# Fitting a minibinder to an SRPBCC family protein

The surface this binder covers is mostly a helical stretch of its target, an SRPBCC family protein from unclassified Sagittula. Exposed hydrophobic side chains lie along it, with charged ones around them and strands and loops at the edges. The binder, 74 residues long, meets it with helices and a loop.

Target sequence: MTLTIRKSVMLSASKDTVWDHLTRAELLGKWFNPARADLSEGQPYELYNAANDNTLCWGTVEKLSPKDHMRWSFTVSPLNGTMTTVTWDLETVPGGTQLSLVHSGLPEGAEDFAVVLGFDKGWHEFMGRLHEIDKMGLPTPCHELT

Starting binder: SFFEMAEEIKKIIKEEFPDLYEKPKILRSRSKELRELLRREPYVPENEKDFEKFIERVAKKLRKIIEKYIKENQ

Folding the sequences together gives this model.
């Protein structure tokens, strides 16, 4: 049996803008960590610390349905090669977009329980930051920003 | 960072509660309470001094959770 982390946030931005913040390398960096390249289906990806160029998490974009759904395989150094799954889903709702994250395949062993605590805290904080940035108006690739 | 926090928490459990560290079922049963504890804490600080204070605060609460568990299972 494996652990699952579930997070959801309501954003005022459109699915197009939210999608850009999940897939465009620099826009991921505004709330999470920048990617080394824009994310595309079937390709490996790496998110990194811009201050020191260290890779923080990596995997493959296993499925990408534009503006609706994306699935990553996902790992970090503390998982010692264990791959997990991160699924993103976007739904248009009154007032904007509901963004949902499901992080599954998390190990339940003694060596990994602390890293799961780190993932839970980390997702809580990153999605909270995205929500705070959204309150100020998420930038769009084709439109003004404040 | 989150993984520095995770490593510090792991060190505390391995060093102070080694019997519990070797019993993964018990760790799993406490995992929900530990995650709720961390969600209620401020964001993990980036500077070293505030990070150390954050870890000390978390460690104190973690010890209370584990000590309560041990007492209830005597």
């Amino acid at each position: 049996m494996t652990l699952t982390i579930r997070k959801s946030v309501m954003l005022s931005a459109s699915k197009d803008t939210v999608w850009d913040h999940l897939t465009r390398a620099e826009l991921l960096g505004k709330w999470f960590n920048p990617a080394r390249a824009d994310l595309s289906e079937g390709q490996p990806y790496e998110l990194y610390n811009a201050a020191n160029d260290n890779t923080l998490c990596w995997g493959t974009v296993e499925k990408l349905s534009p503006k609706d759904h994306m699935r990553w395989s996902f790992t970090v150094s503390p998982l010692n090669g264990t791959m997990t799954t991160v699924t993103w889903d976007l739904e248009t709702v009154p007032g904007g977009t509901q963004l949902s994250l499901v992080h599954s395949g998390l190990p339940e062993g003694a060596e990994d329980f602390a890293v799961v605590l780190g993932f839970d805290k980390g997702w809580h904080e990153f999605m909270g930051r995205l929500h705070e940035i959204d309150k100020m108006g998420l930038p769009t690739p084709c439109h003004e920003l404040t | 960072s989150f993984f520095e926090m995770a490593e510090e928490i792991k060190k505390i459990i391995k060093e102070e509660f080694p019997d519990l560290y070797e019993k993964p079922k018990i760790l799993r049963s406490r995992s929900k309470e530990l995650r709720e504890l961390l969600r209620r804490e401020p964001y993990v600080p980036e500077n070293e001094k505030d990070f150390e204070k954050f870890i000390e605060r978390v460690a104190k609460k973690l010890r209370k959770i584990i000590e309560k568990y041990i007492k209830e299972n005597q």

Every structure and outcome here comes from computation, and no affinity has been measured. Each round makes one or more substitutions in the parent sequence, meaning the best design so far, and compares the variant with it.

## The binder's loop and the target's Lys121

Round 1. What is your verdict on P42D, in the binder's loop: a help, a hindrance, or neither for predicted binding?

Result: A large hindrance. The backbone of the binder's Pro42 hydrogen-bonds to the target's Lys121, and with aspartate the model finds no reliable placement for the binder. A negative charge might seem to suit lysine, but proline's rigidity may matter more, holding the backbone ready for that bond.

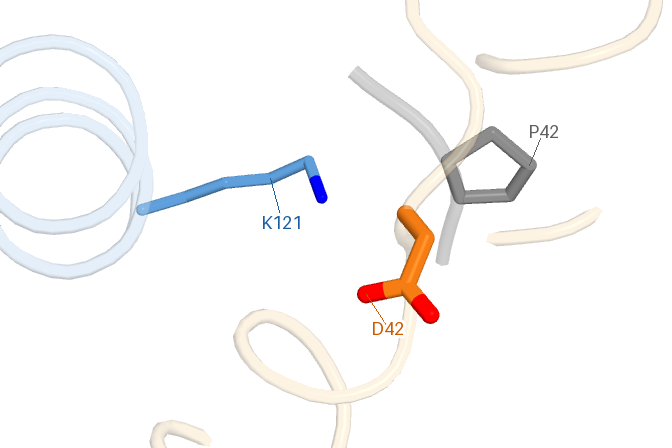
P42D beside the target's Lys121, with the old side chain gray, the new one orange and target residues blue. Here and below, any dashes link polar atoms that lie close in one sampled model; the discussion ignores those that don't recur across predictions.

Round 2. If we swap in P24A, P42M and Y43I together, is the binder expected to hold the target any differently?

Result: Yes, it is predicted to lose much of its hold. In the parent, Pro24 of the third helix rests on the target's Ala110, Pro42 bonds to its Lys121, and Tyr43 lies against its Glu125 and Arg129. The variant has no dependable pose. Losing two rigid prolines and an aromatic ring could all contribute, so no single substitution takes the blame.

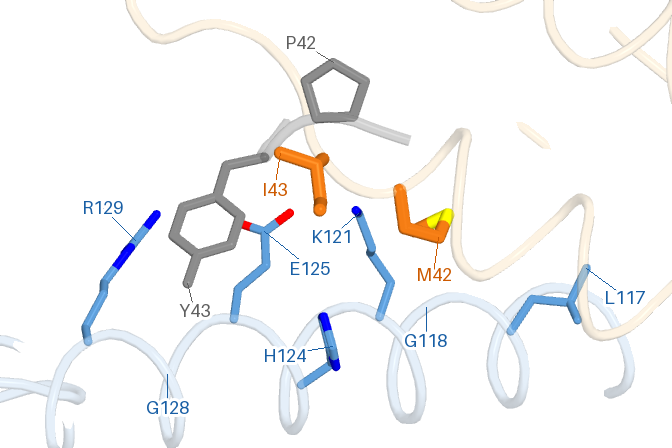
Y43I and P42M, laid onto the parent's pose, near the target's Lys121, Glu125 and Arg129.

Round 3. How does L38F, in the binder's third helix, change predicted affinity?

Result: It probably lowers it. Leu38 nestles against the target's Leu117 and Lys121, and its backbone hydrogen-bonds to that lysine. With phenylalanine, the binder's position becomes uncertain. The ring is still hydrophobic, but may be too broad for a spot where packing and backbone bonding must coexist.

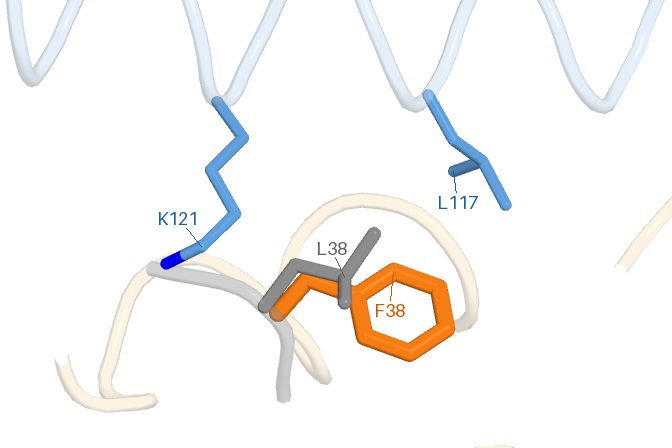
L38F beside the target's Leu117 and Lys121.

Round 4. Would you call M5R, in the binder's first helix, a help, a hindrance, or neither in the model?

Result: A severe hindrance to predicted binding. The binder's Met5 lies along the target's Lys121, whose hydrocarbon stem makes a good partner for a nonpolar side chain. Arginine yields no trustworthy pose, plausibly because it brings a polar, positive group close to a positive lysine.

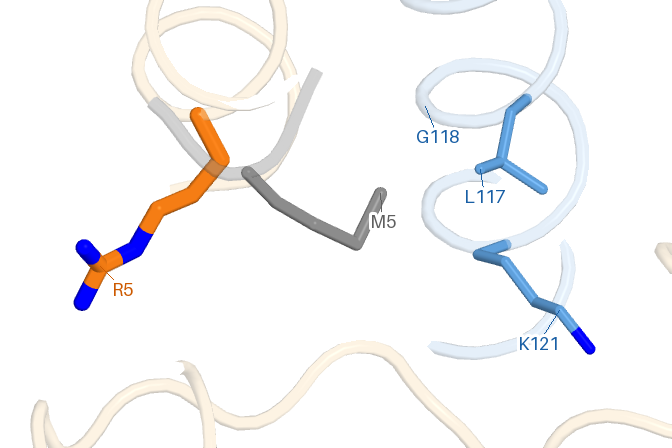
M5R near the target's Leu117, Gly118 and Lys121.

Round 5. With M5Q at the same position, does the modelled grip change?

Result: Yes, it weakens greatly. Glutamine is uncharged and about as long as methionine, yet the model again cannot settle the binder on the target. Charge repulsion therefore cannot explain both rounds. The likelier common cause is the loss of methionine's nonpolar packing on the target's Lys121.

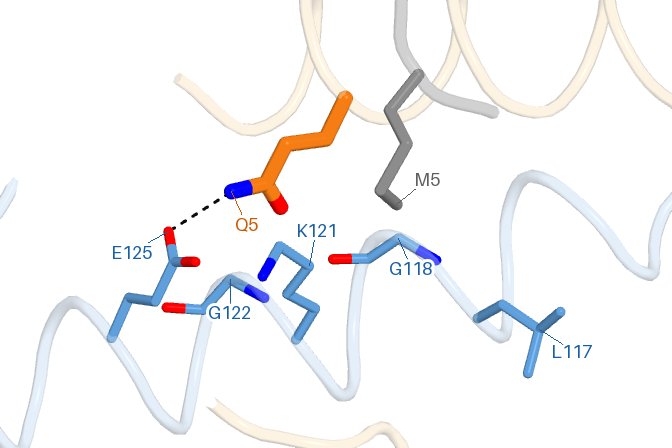
M5Q near the target's Leu117, Lys121 and Glu125.

## Around the target's Phe113 and Leu117

Round 6. What does I9V, in the binder's first helix, do to predicted affinity?

Result: It probably lowers it sharply. Ile9 presses on the target's Leu117, while the valine variant has no clear binding position. Valine is only one carbon smaller, which suggests that this hydrophobic contact needs isoleucine's full reach.

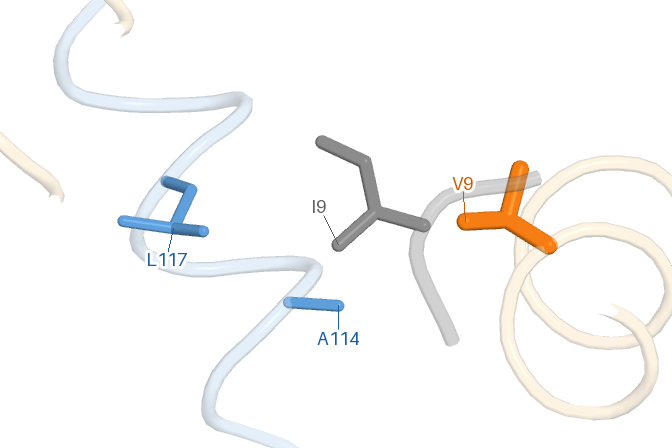
I9V, laid onto the parent's pose, beside the target's Ala114 and Leu117.

Round 7. Is R28P, in the binder's third helix, a help, a hindrance, or neither for computed binding?

Result: A major hindrance. Arg28 lies against the target's Glu108 and forms a salt bridge with it. No convincing complex emerges with proline, which cannot pair with the acid and, lacking a backbone NH, may also distort the helix.

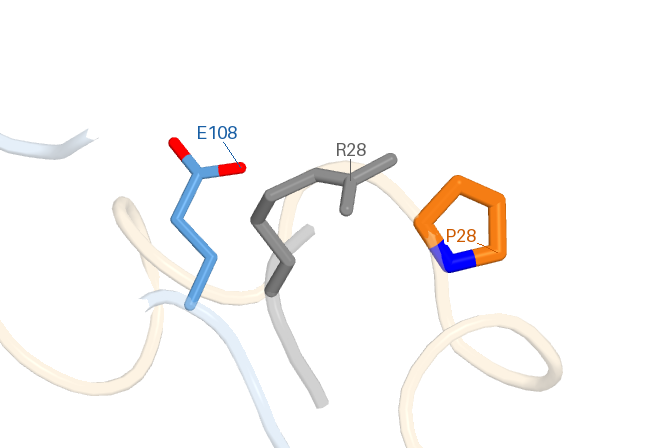
R28P, laid onto the parent's pose, beside the target's Glu108.

Round 8. If we put L34E into that same helix, is the binder predicted to hold on differently?

Result: Yes, far less well. The binder's Leu34 covers the target's Phe113 and Leu117, and the glutamate variant cannot be placed with confidence. Burying a carboxylate against these oily side chains would cost it its water and offer no partner in return.

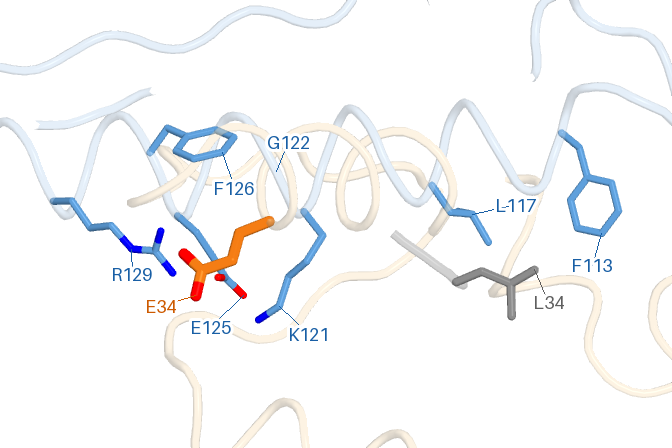
L34E, laid onto the parent's pose, with target residues including Phe113 and Leu117.

Round 9. How does L34I change the expected affinity?

Result: It probably raises it. The binder's Ile34 touches the same target residues as leucine did, Phe113 and Leu117, so the contacts alone do not explain the gain. Isoleucine keeps the hydrophobic character, and its different branching may fit more snugly. L34I joins the parent sequence.

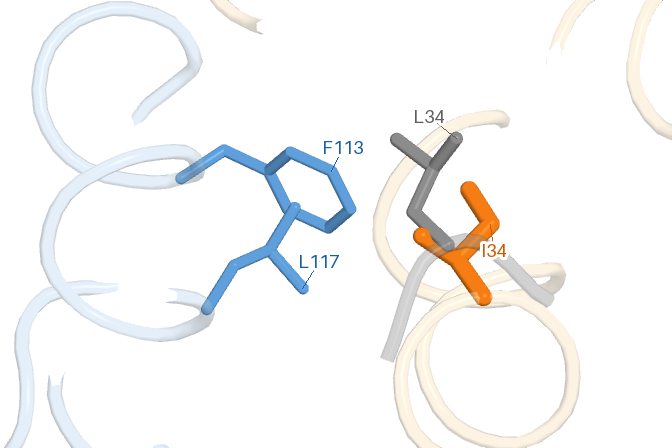
L34I against the target's Phe113 and Leu117.

## The first and third helices along the target's helical face

Round 10. Your verdict on F2Y, at the start of the binder's first helix: does it help predicted binding, hinder it, or neither?

Result: It hinders it badly. The binder's Phe2 lies across the target's Gly118, Lys121, Gly122, Glu125 and Phe126, where the glycines leave room for a flat ring. Tyrosine keeps all of this and adds hydrogen bonds to the target's Glu125 and Arg129, but the binder's Lys10 loses a salt bridge with the target's Glu111. Accommodating the hydroxyl may shift the helix. New hydrogen bonds do not guarantee a better design.

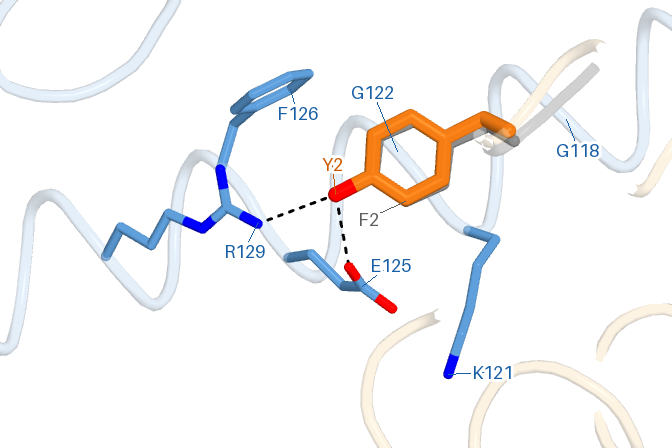
F2Y among the target's Gly118, Lys121, Gly122, Glu125, Phe126 and Arg129.

Round 11. If we swap in F2H, D19E and R35M together, does the modelled hold change?

Result: Yes, the binder is predicted to hold on better. Its His2 keeps most of phenylalanine's contacts, leaving the target's Gly118 but hydrogen-bonding to Glu125. Position 19, in the second helix, makes no lasting target contact as either acid. In the third helix, Met35 gives up arginine's salt bridge with the target's Asp120 but still lies on Leu117 and Asp120, perhaps suiting the leucine better.

Elsewhere, the binder's Ile9 gains the target's Ala114 as its Lys10 slips off it, and its Phe3 leaves the target's Val115 and Phe119. The credit belongs to the set, and all three substitutions enter the parent sequence.

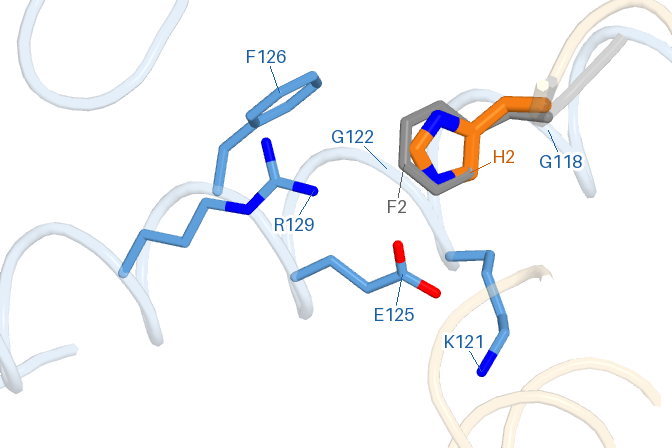
F2H near the target's Lys121, Gly122, Glu125 and Phe126.

Round 12. How do I9A, I13L and M35Y together change predicted affinity?

Result: They probably lower it a great deal. In the parent, Ile9 sits on the target's Ala114 and Leu117, Ile13 only grazes its Ala110 and Phe113, and Met35 covers its Leu117 and Asp120. The variant has no reliable pose. Shrinking position 9 echoes the valine round, but the bulky tyrosine or the leucine could also be responsible.

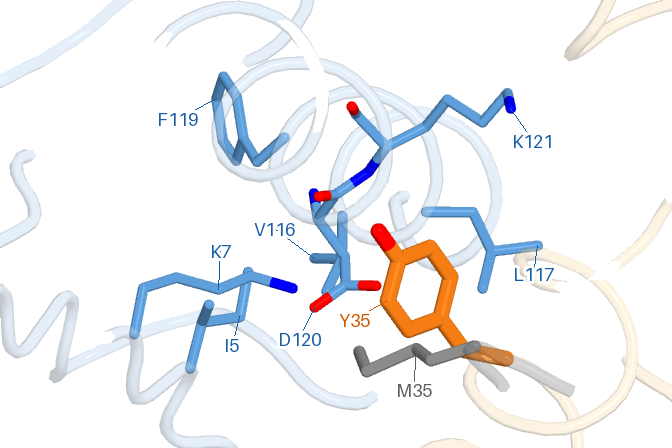
M35Y, laid onto the parent's pose, near the target's Val116, Leu117 and Asp120.

Round 13. Taken together, are L20Y, L27I and R39N a help, a hindrance, or neither for computed binding?

Result: A large hindrance. The binder's Leu20 just brushes the target's Ala110, and tyrosine makes no steady contact. Ile27 keeps leucine's target partners, Ala110 and Phe113. Asn39 trades arginine's salt bridge with the target's Asp120 for a hydrogen bond, stays on His124 and adds a backbone bond there, and avoids the like charge of the target's Lys7.

The binder's Ile13 gains the target's Phe113, but its Phe3, Ile9 and Tyr21 lose the target's Val76, Ala114 and Glu111, respectively. These losses and the missing salt bridge may outweigh the gains, though the substitutions cannot be judged separately.

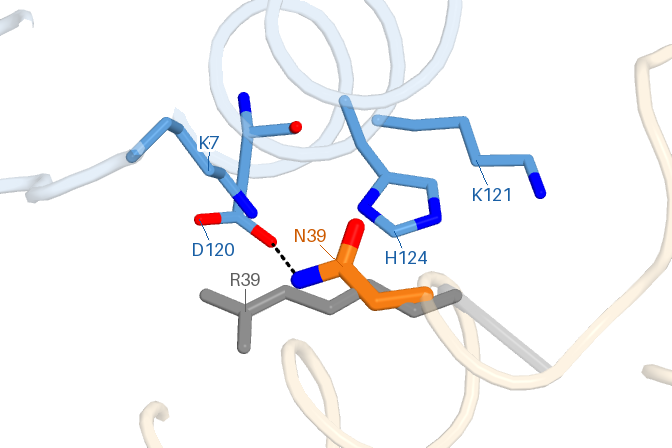
R39N near the target's Lys7, Asp120, Lys121 and His124.

Round 14. With A6R in its first helix, is the binder expected to grip any differently?

Result: Yes, its predicted grip is much weaker. The binder's Ala6 sits against the target's Ala114, and arginine extends to Pro78 and Val115 as well. The binder's Ile13 gains the target's Phe113, while its Phe3 loses the target's Val76 and its Arg39 loses His124. A long, charged side chain in this nonpolar spot probably nudges the binder out of position.

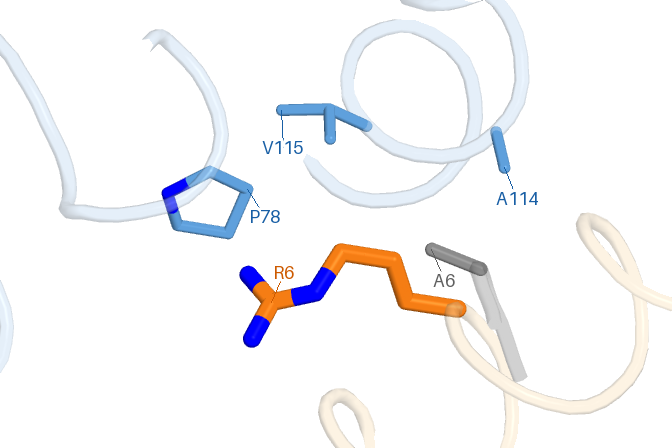
A6R beside the target's Pro78, Ala114 and Val115.

Round 15. What does H2F, which restores the starting residue, do to predicted affinity?

Result: It probably leaves it about unchanged. Phenylalanine covers the target's Lys121, Gly122, Glu125 and Phe126 as histidine does, without the hydrogen bond to Glu125. That bond appears dispensable, and round 11's gain more likely involves R35M or D19E. The parent keeps His2.

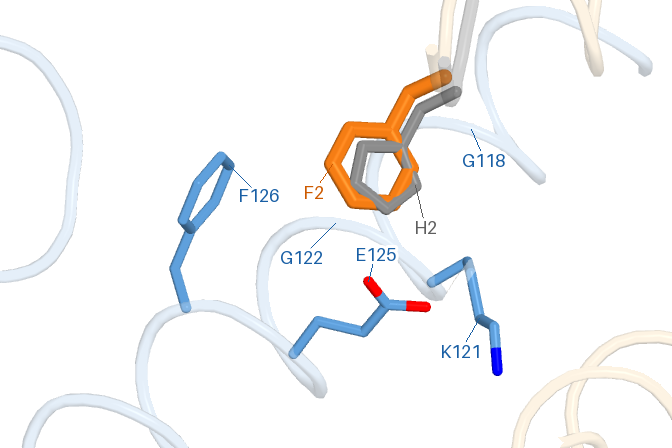
H2F among the target's Gly118, Lys121, Gly122, Glu125 and Phe126.

## The rim near the target's Leu3, Glu108 and Glu111

Round 16. How would you judge R28F for predicted binding: help, hindrance, or neither?

Result: A heavy hindrance. The binder's Arg28 now touches the target's Met1 and Leu3 while pairing with Glu108. Phenylalanine contacts the target's Leu3, Glu108 and Phe113, and the binder's Ile13 and Pro24 gain the target's Phe113 and Ala110, respectively. The salt bridge, however, is gone. Proline removes it too, so the charge pair seems to be worth more than extra packing.

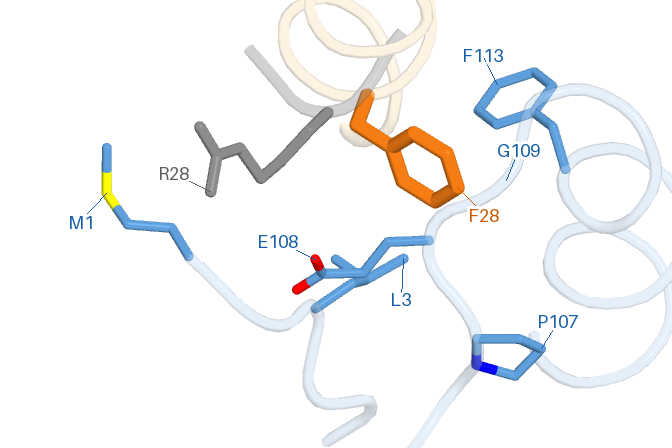
R28F near the target's Met1, Leu3, Glu108 and Phe113.

Round 17. If we swap in K10M, in the first helix, does the binder's modelled hold differ?

Result: Yes, it loses a great deal of it. The parent's Lys10 only skims the target's Glu111 and Ala114, whereas methionine settles on Phe113 and Ala114. The binder's His2 and Phe3 gain the target's Gly118, and Phe3 trades the target's Val76 for Val115, but the binder's Ile9 comes away from the target's Ala114 and Leu117. Methionine may pull the helix off that hydrophobic contact, and it also removes a positive charge near the target's Glu111.

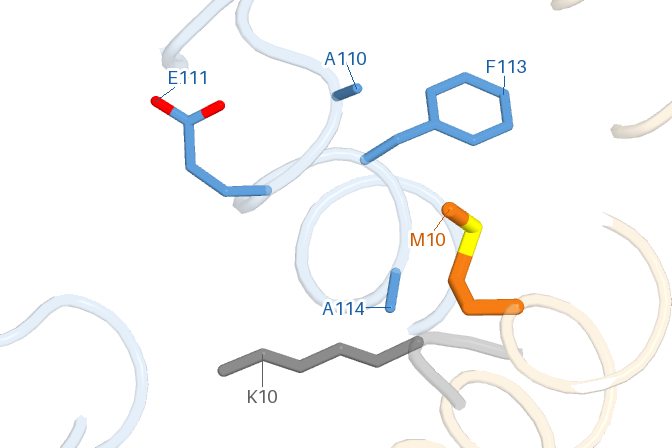
K10M near the target's Ala110, Glu111, Phe113 and Ala114.

Round 18. How does S31R, in the binder's third helix, change predicted affinity?

Result: It probably raises it. Ser31 touches the target's Phe113, and arginine keeps that contact while reaching the target's Leu3. Its long stem may cover both hydrophobic side chains while its charged tip stays in water. The binder's Ile13 also closes on the target's Phe113, but it does so in several poorer variants too, so that is unlikely to be the whole reason. S31R is carried forward.

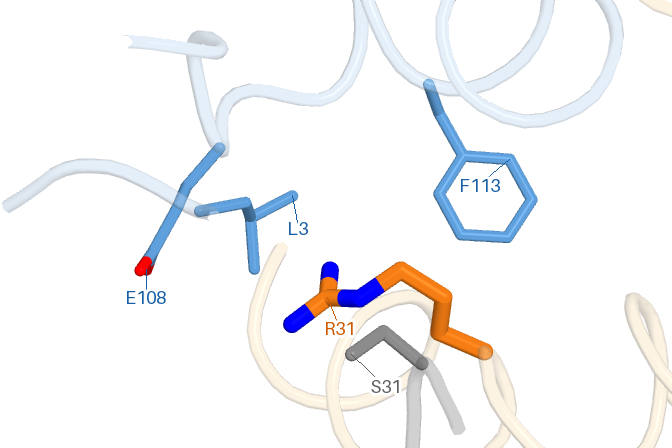
S31R near the target's Leu3, Glu108 and Phe113.

## The whole interface

The best design carries F2H, D19E, S31R, L34I and R35M. It is predicted to bind far better than the starting design, and its interface is modelled with confidence.

Final binder: SHFEMAEEIKKIIKEEFPELYEKPKILRSRRKEIMELLRREPYVPENEKDFEKFIERVAKKLRKIIEKYIKENQ

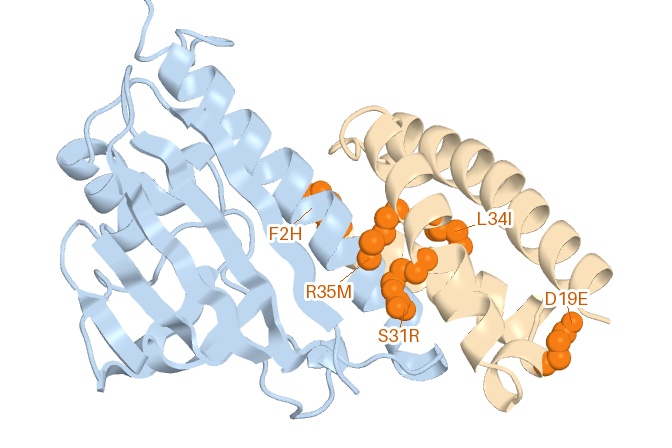
The final complex, with the target pale blue, the binder pale orange and side chains that differ from the start as orange spheres.

The predictions favor close hydrophobic cover over the target's Phe113, Ala114 and Leu117. On the binder, that means isoleucine at 9 and 34 and a small alanine at 6, supported by Ile13, Leu27 and Met35. Around the target's Lys121, they favor nonpolar Met5, Leu38 and a proline-containing loop that offers backbone hydrogen bonds. Binder position 2 takes histidine or phenylalanine about equally well over the target's Gly122 and Phe126.

At the rim, they favor long, positive side chains on the binder: Arg28 for the target's Glu108, Lys10 for its Glu111, and Arg31 across its Leu3 and Phe113. The binder's Arg39 pairs with the target's Asp120, though its value is never tested alone.

The predictions argue against polar or charged residues at binder positions 5 and 34, a shorter side chain at 9, extra bulk at 2, 6 or 38, and giving up Pro42 or the charges at 10 and 28. A new contact seems useful only when the rest of the binder stays well seated.